Fitting a helical minibinder to a thioredoxin-like protein

An acidic protein surface with an exposed tryptophan poses an awkward chemical problem. Its carboxylates are comfortable in water and give that water up only at a price, while its indole ring offers a broad, mostly nonpolar face. A binder has to accommodate both within a small area. The target here, a thioredoxin-like protein from the sedge subfamily Cyperoideae, presented just such a site.

The target sequence, possibly a single domain of the protein, was: MGNSCWKSYDYDIDEELDYSGTNICVIKNKDNLEKIISESTNTNKMVVMNFNATWCEPCIAASRFYIESSKKYPYFLFVAVDIDDLDELASAYGVDATPTFFFLLGGTTIDTLVGAHKEQFEKKMEILARYVPS

The starting design, a 65-residue minibinder with two helices, was: DIITIIKKIIDYIIYILLKIVKELLYISFHKFKEFKELRRKLKKILEKLRKLYRKSNKIYKILMQ

Co-folded model of the target and the binder:
Amino acid sequence: MGNSCWKSYDYDIDEELDYSGTNICVIKNKDNLEKIISESTNTNKMVVMNFNATWCEPCIAASRFYIESSKKYPYFLFVAVDIDDLDELASAYGVDATPTFFFLLGGTTIDTLVGAHKEQFEKKMEILARYVPS
Amino acid sequence: DIITIIKKIIDYIIYILLKIVKELLYISFHKFKEFKELRRKLKKILEKLRKLYRKSNKIYKILMQ
Repeated sequence: MGNSCWKSYDYDIDEELDYSGTNICVIKNKDNLEKIISESTNTNKMVVMNFNATWCEPCIAASRFYIESSKKYPYFLFVAVDIDDLDELASAYGVDATPTFFFLLGGTTIDTLVGAHKEQFEKKMEILARYVPS
Repeated sequence: DIITIIKKIIDYIIYILLKIVKELLYISFHKFKEFKELRRKLKKILEKLRKLYRKSNKIYKILMQ
């Protein structure tokens, strides 16, 4: 009993979204976001916002290229917002799907991307990095 | 091994419950956004299931020493 079939089956039943140890700032409340936007305005830095959810599988896929991008563009401010923790904020931004990305300059949204579209995200980042001073 | 069989059964139950809770959260977000209390409770259940899975893994490692 407990022969090869049962003993050998090792499987990960759940993958969790995790930004610990990264440059990505996970927003816990509205005050955190207001601080980051104020700092970005004062320092003229772009803010990239990622609205996600812990139950959203595409958000896990997107996290890989989001973390990679945060390393490639360390002079931009990368933010993650959980739509369940900050539901009023998500509603105010009109977020109807996860993940949804917003690109902010001087507190103003200049572009958006809905969905875990790696190539589109990377193209937008390349364009923005060219035209926004680091 | 009986300990491994029990672990697999527990994992399967947790997996099914995770799928159900995730689907309910998806439905709640897309169709019942006004039901914030339900989503908060569902998210707490999700967190408890994840904690239970981590605890089950820890206990399994101890028993298999």

All structures were predicted, and the binding outcomes were computed from them rather than measured. At each step, a script made one or more mutations in the template, meaning the best design so far. Mutations always refer to the binder.

The first step was D1P/Y15T/R50M. D1 had no steady partner, and Y15 rested on target I13. R50 lay against target D14 and E16, forming a salt bridge to D14 and a hydrogen bond to the backbone of T54. The variant's predicted affinity came out behind the template's, and it could not be placed on the target with confidence. Removing arginine's charge and hydrogen bond donors from an acidic patch was a plausible cause, though the other mutations may have contributed.

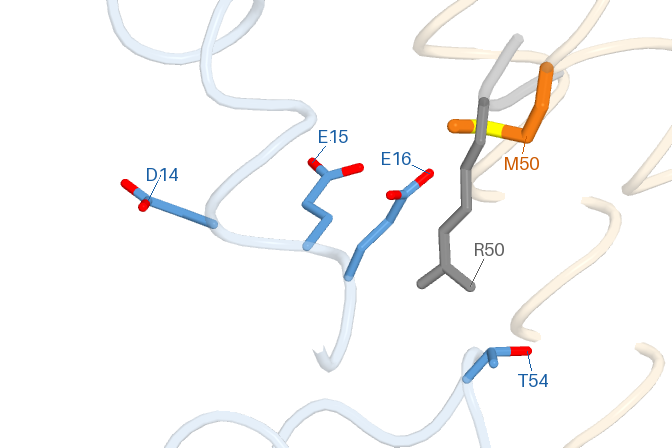
R50M near target D14, E15, E16 and T54, with the old side chain in gray, the new one in orange and target residues in blue. Only one of the repeated predictions is pictured each time, with dashes for its possible hydrogen bonds; some don't hold up in repeat predictions, and the text doesn't count them.

Next came I5V/L25D/F29Q, all in the first helix. I5 touched target W6, L25 touched target W55, and F29 lay across target W55, I83 and D96. For binding, the combination was predicted to be severely detrimental, and no reliable pose emerged. Trading hydrophobic side chains for polar ones may have uncovered the tryptophan, and the aspartate brought negative charge toward an acidic surface, but these effects could not be separated.

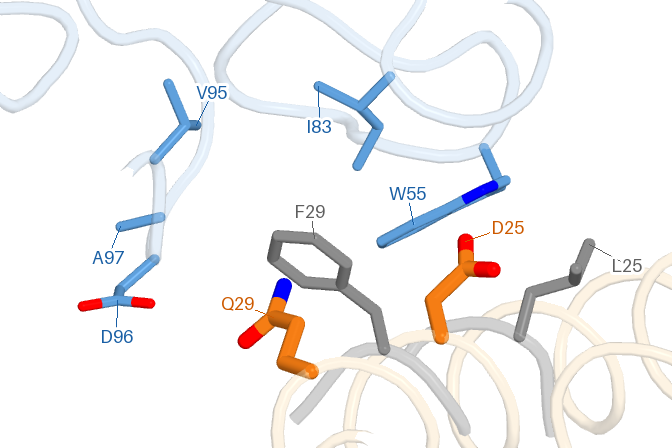
F29Q and L25D, laid onto the template's pose, near target W55, I83 and D96.

L46K changed a leucine in the second helix that also sat against target W55. Under this mutation, modelled binding was much worse, with no trustworthy arrangement of the two proteins. A positive charge might seem welcome on an acidic target, but this spot apparently needed a compact nonpolar surface against the indole.

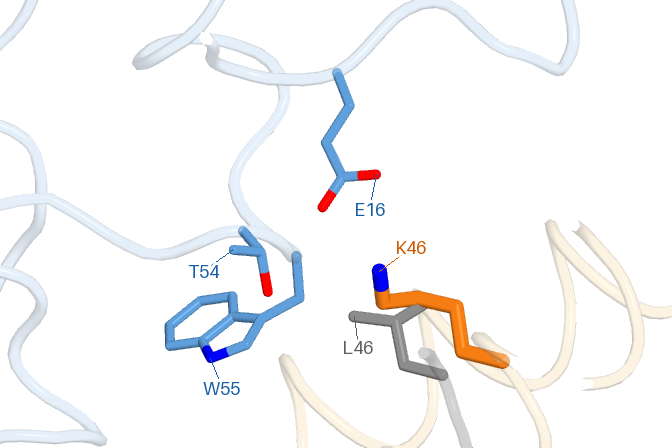
L46K beside target E16, T54 and W55.

The fourth step, Y15F/K22R/R54H, altered the tyrosine on target I13 and two basic residues. K22 formed salt bridges with target D14 and E57 while leaning on W55, and R54 paired with target E16. Predicted association was disfavored relative to the template, and the new contacts remained uncertain. Arginine keeps lysine's charge but has a broader tip that may have fitted poorly, while histidine is mostly uncharged at neutral pH. No single mutation could be blamed.

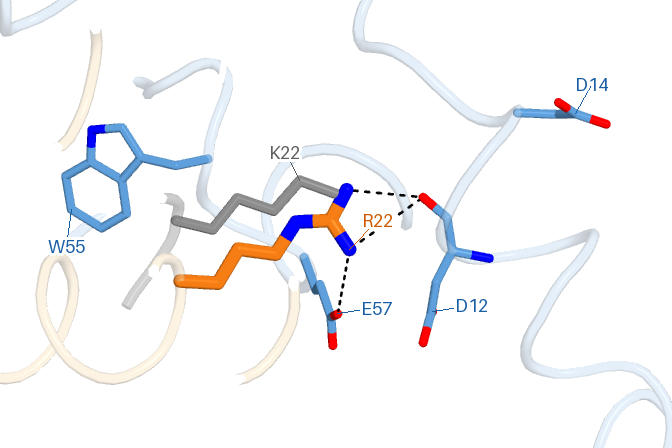
K22R among target D12, D14, W55 and E57.

K22L then changed that lysine alone, at its post between target D14, E57 and W55. Binding was expected to decrease sharply, and the binder found no convincing position. Lysine can lay its hydrocarbon stem on a ring while its charged end reaches nearby carboxylates. Leucine offers only the hydrocarbon, so the salt bridges were probably the important loss.

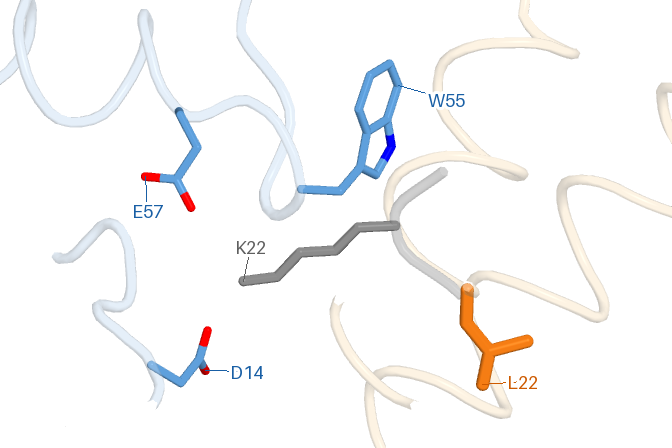
K22L, laid onto the template's pose, with target D14, W55 and E57.

L46Y returned to the second helix's leucine on target W55. The computed verdict was an impaired binder, without a dependable pose. The penalty was smaller than for lysine, perhaps because tyrosine retained a nonpolar face, but its bulk and hydroxyl seemed to suit the space less well than leucine did.

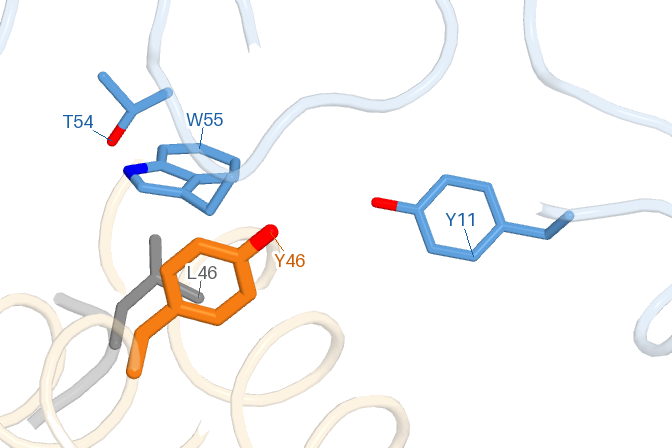
L46Y near target Y11, T54 and W55.

Y53K replaced a tyrosine that touched target I13 and hydrogen bonded to the backbone of target Y11. Predicted affinity came out about even, so the template stayed. The lysine kept the backbone bond and rested on target D12 instead. Elsewhere, binder Y12 met target Y11, while binder K8, I14 and R50 lost their packing against target Y9, I13 and D14, respectively. The aromatic ring at position 53 appeared dispensable.

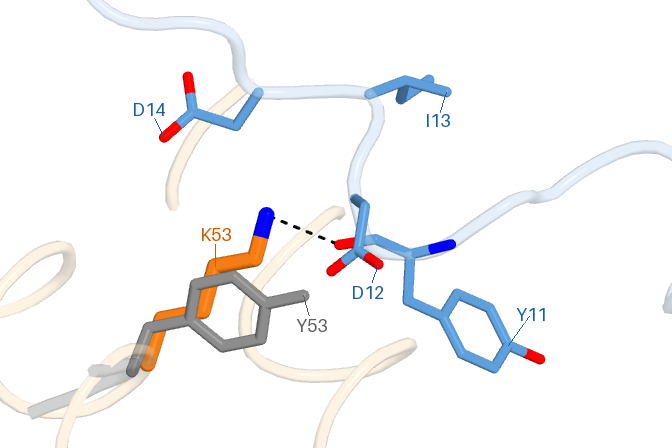
Y53K alongside target Y11, D12, I13 and D14.

The eighth step was L18V/K22E/K43R. L18 sat on target D14, K22 bridged target D14 and E57 beside W55, and K43 paired with target D82 and D85 while touching D84. The set was predicted to be detrimental to binding, and its interface could not be resolved. Placing glutamate between carboxylates was the obvious suspect. Still, the decline was milder than for K22L alone, which the contacts did not explain.

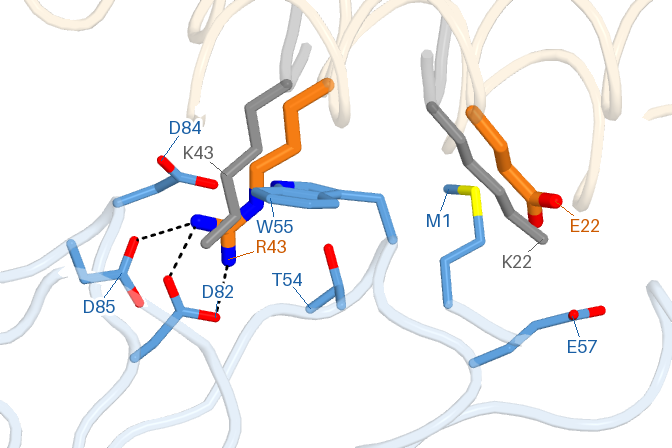
K43R and K22E with target W55, E57, D82, D84 and D85.

D11V swapped an aspartate lying against target I13 for a small hydrophobic residue. With this mutation, computed binding was worse, and the binder's placement was doubtful. The old contact offered little explanation, since valine would seem a natural neighbor for isoleucine. One possibility was that valine, which branches close to the backbone, sat poorly in the helix.

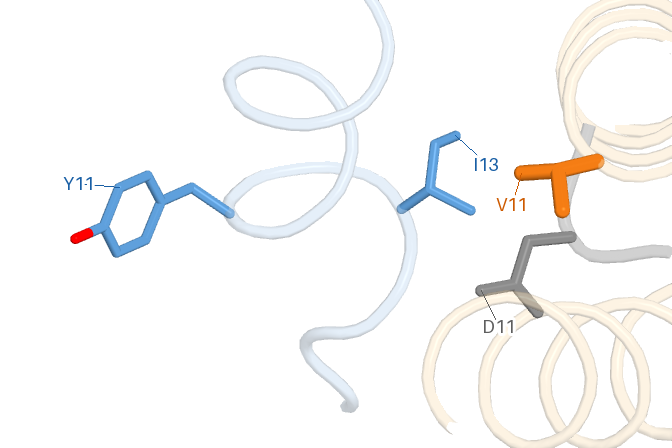
D11V next to target Y11 and I13.

I5L/L25M/K36M changed the residues on target W6 and W55, respectively, along with a lysine that formed salt bridges to target D87 and E88. Modelled association was strongly disfavored relative to the template, with no credible pose. The first two mutations preserved hydrophobic character, making the lost charge at position 36 a reasonable suspect, although it was not tested alone.

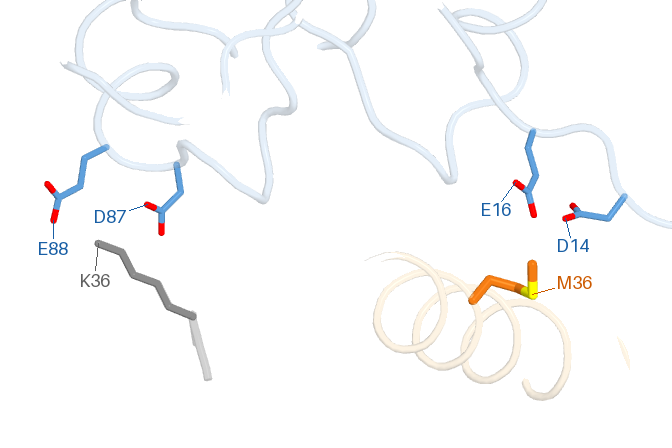
K36M, laid onto the template's pose, with target D14, E16, D87 and E88.

R54Q replaced the arginine paired with target E16. Binding was expected to stay about level, and the mutation was not kept. Glutamine made a hydrogen bond to the same glutamate, suggesting that a neutral polar contact could stand in for this particular salt bridge.

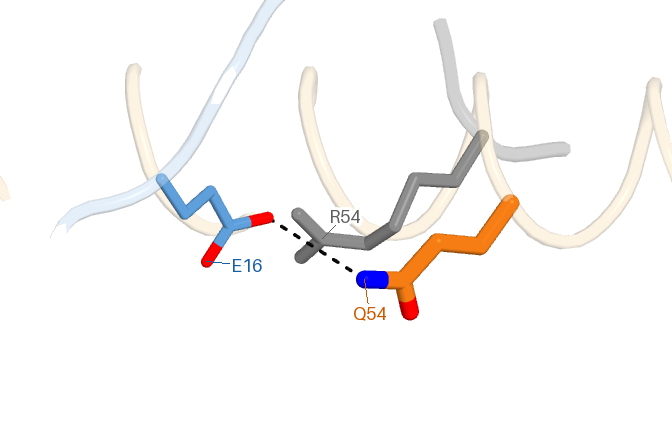
R54Q beside target E16.

The twelfth step was D1E/K8N/Y12F. Neither D1 nor Y12 had a steady partner, while K8 lay on target W6 and Y9 and hydrogen bonded to the backbone of C5. The prediction was a roughly equivalent binder, leaving the starting design as the template. N8 hydrogen bonded to target Y9, E1 and F12 made no lasting contacts, and binder F29 picked up target A97. This end of the interface seemed able to exchange contacts at little cost.

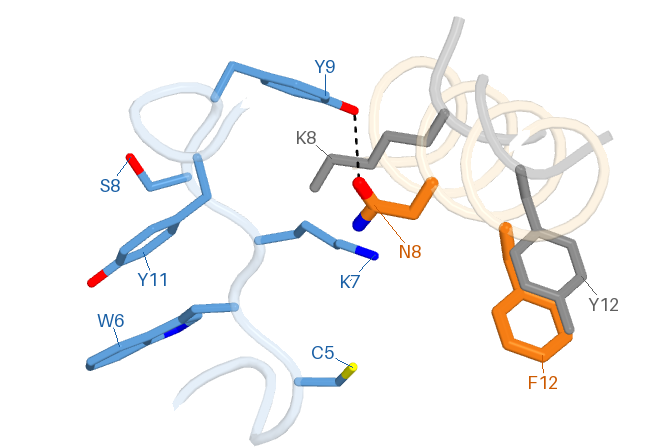
K8N and Y12F near target C5, W6, Y9 and Y11.

Y53N revisited the tyrosine that touched target I13 and bonded to the backbone of target Y11. Its predicted affinity came out far ahead, and it became the new template. Asparagine retained the I13 contact but gave up the backbone bond. On the other helix, binder T4 now touched target Y9, and binder D11 hydrogen bonded to it. Since the long lysine had made little difference here, a shorter side chain may have let the binder settle better against this target loop.

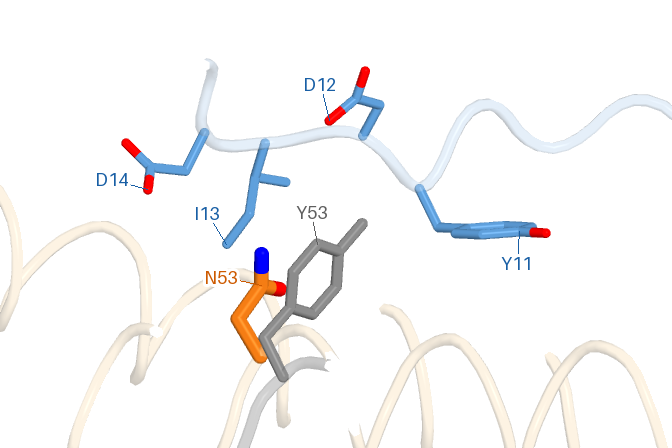
Y53N alongside target Y11, D12, I13 and D14.

On that background, L18I replaced the leucine resting on target D14 with its isomer. The change was computed to be detrimental to binding and was dropped. Isoleucine still touched D14, so the contacts did not account for the result. Moving the branch nearer the backbone may have disturbed the helix or its local fit.

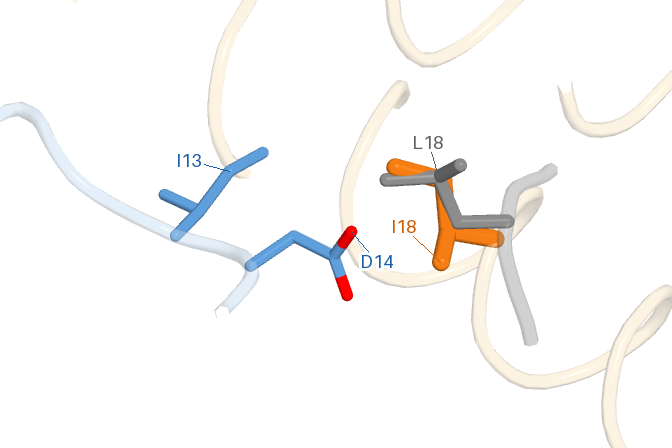
L18I next to target I13 and D14.

The fifteenth step was I5K/L25S/S28I. In the current template, neither I5 nor S28 had steady contact with the target, while L25 lay on target W55. Under these mutations, predicted binding was much better, and all three joined Y53N in the template. S25 still touched W55, and K5 and I28 had no regular partners.

The new contacts appeared elsewhere. Binder K33 hydrogen bonded to the backbone of target V95, and binder R39 gained a hydrogen bond to the backbone of target I83 and a salt bridge to D87. Binder K43 lost its packing and salt bridge with target D84. A smaller residue at position 25 may have allowed the region around the binder's connecting loop to shift, while K5 added complementary charge and I28 may have altered the binder's own packing. The credit belonged to the set as a whole.

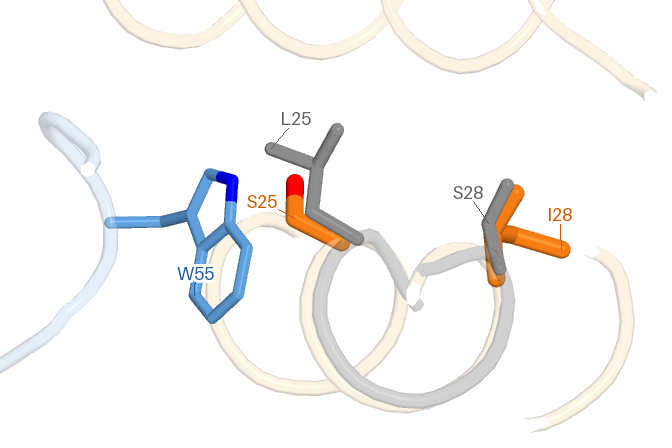
L25S and S28I near target W55.

D11E/I14L/F29Q followed. D11 hydrogen bonded to target Y9 and touched both Y9 and I13, I14 also touched I13, and F29 covered target W55, I83 and D96. Predicted association was heavily disfavored relative to the template, and no clear binding arrangement emerged. F29Q was the most drastic chemical change and had appeared in an earlier large decline. That pointed toward a need for the phenyl ring, though other mutations accompanied it both times.

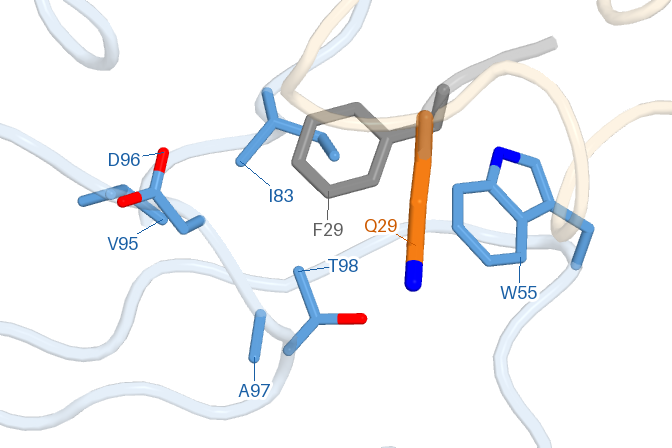
F29Q, laid onto the template's pose, among target W55, I83, V95, D96 and A97.

K33L changed the loop lysine that paired with target D96 and bonded to the backbone of target V95. Binding was expected to fall steeply, and the complex could not be modelled reliably. Leucine can make neither polar interaction, suggesting that the lysine's ammonium group helped secure this end of the binder.

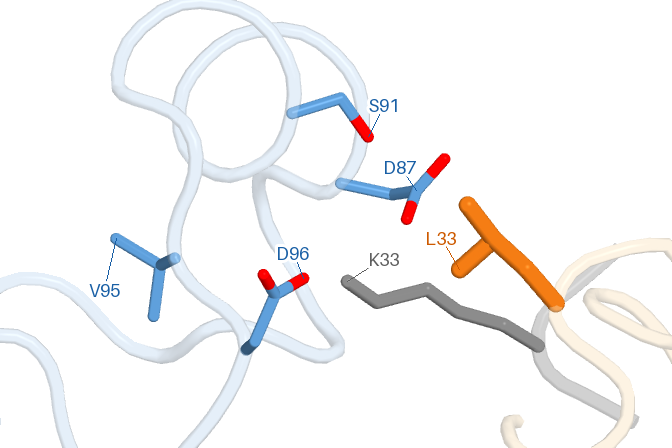
K33L, laid onto the template's pose, near target D87, S91, V95 and D96.

Y15I/L18Y/F29D altered a tyrosine that only grazed target I13, the leucine on target D14, and the phenylalanine over target W55, I83 and D96. The computed verdict was a greatly impaired binder with no settled position. Aspartate at position 29 would remove the ring and put negative charge near D96, a likely double penalty. The bulkier residue at position 18 could also have contributed.

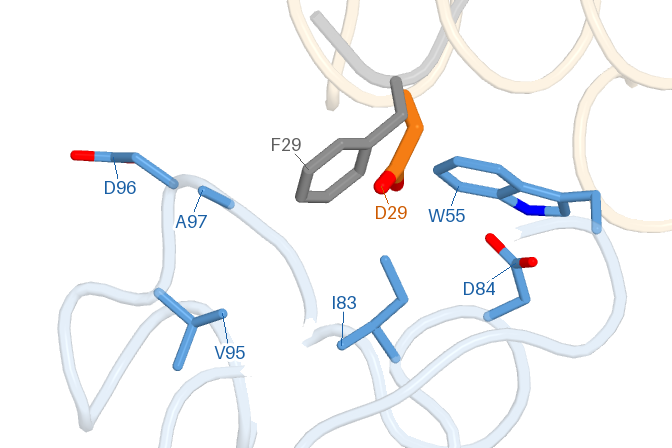
F29D, laid onto the template's pose, with target W55, I83, D84 and D96.

L46H replaced the leucine that by now touched target T54 as well as W55. Predicted affinity came out far behind the template's, and no new contacts could be assigned with confidence. Histidine's polar ring probably made a poor substitute for an aliphatic side chain, consistent with the results for lysine and tyrosine.

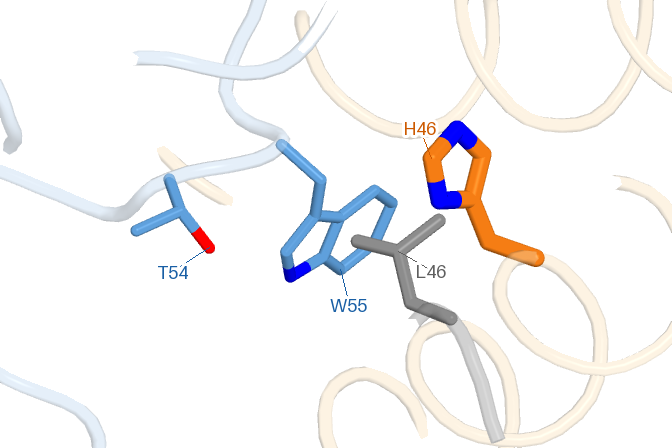
L46H beside target T54 and W55.

The best design overall carried I5K/L25S/S28I/Y53N. It had a confidently modelled interface and was predicted to bind far better than the starting design.

Its sequence was: DIITKIKKIIDYIIYILLKIVKELSYIIFHKFKEFKELRRKLKKILEKLRKLNRKSNKIYKILMQ

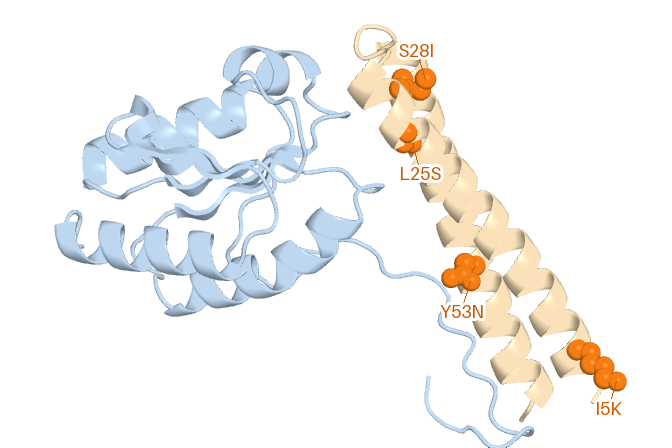
The whole final complex, with the target in pale blue, the binder in pale orange and the side chains that differ from the start as orange spheres.

Taken together, the predictions favored nonpolar cover for target W55, surrounded by well-placed positive charges. The clearest evidence supported leucine at binder position 46 against the tryptophan, lysine at 22 reaching target D14 and E57, and lysine at 33 reaching target V95 and D96. Phenylalanine at 29 and the basic residues K36, K43 and R50 also looked worth keeping, although they were changed only in combinations. Binder R39 engaged target D84 and D87 but was never varied.

The predictions also favored smaller side chains in selected places: asparagine at binder position 53, and serine at 25 when accompanied by K5 and I28. Position 18 preferred leucine to isoleucine, and position 11 preferred aspartate to valine, whereas positions 8 and 54 tolerated neutral amides. The changes to avoid were charged or ring-bearing residues at 46, hydrophobic replacements for the lysines at 22 and 33, and probably polar residues at 29 or new carboxylates facing the target's own.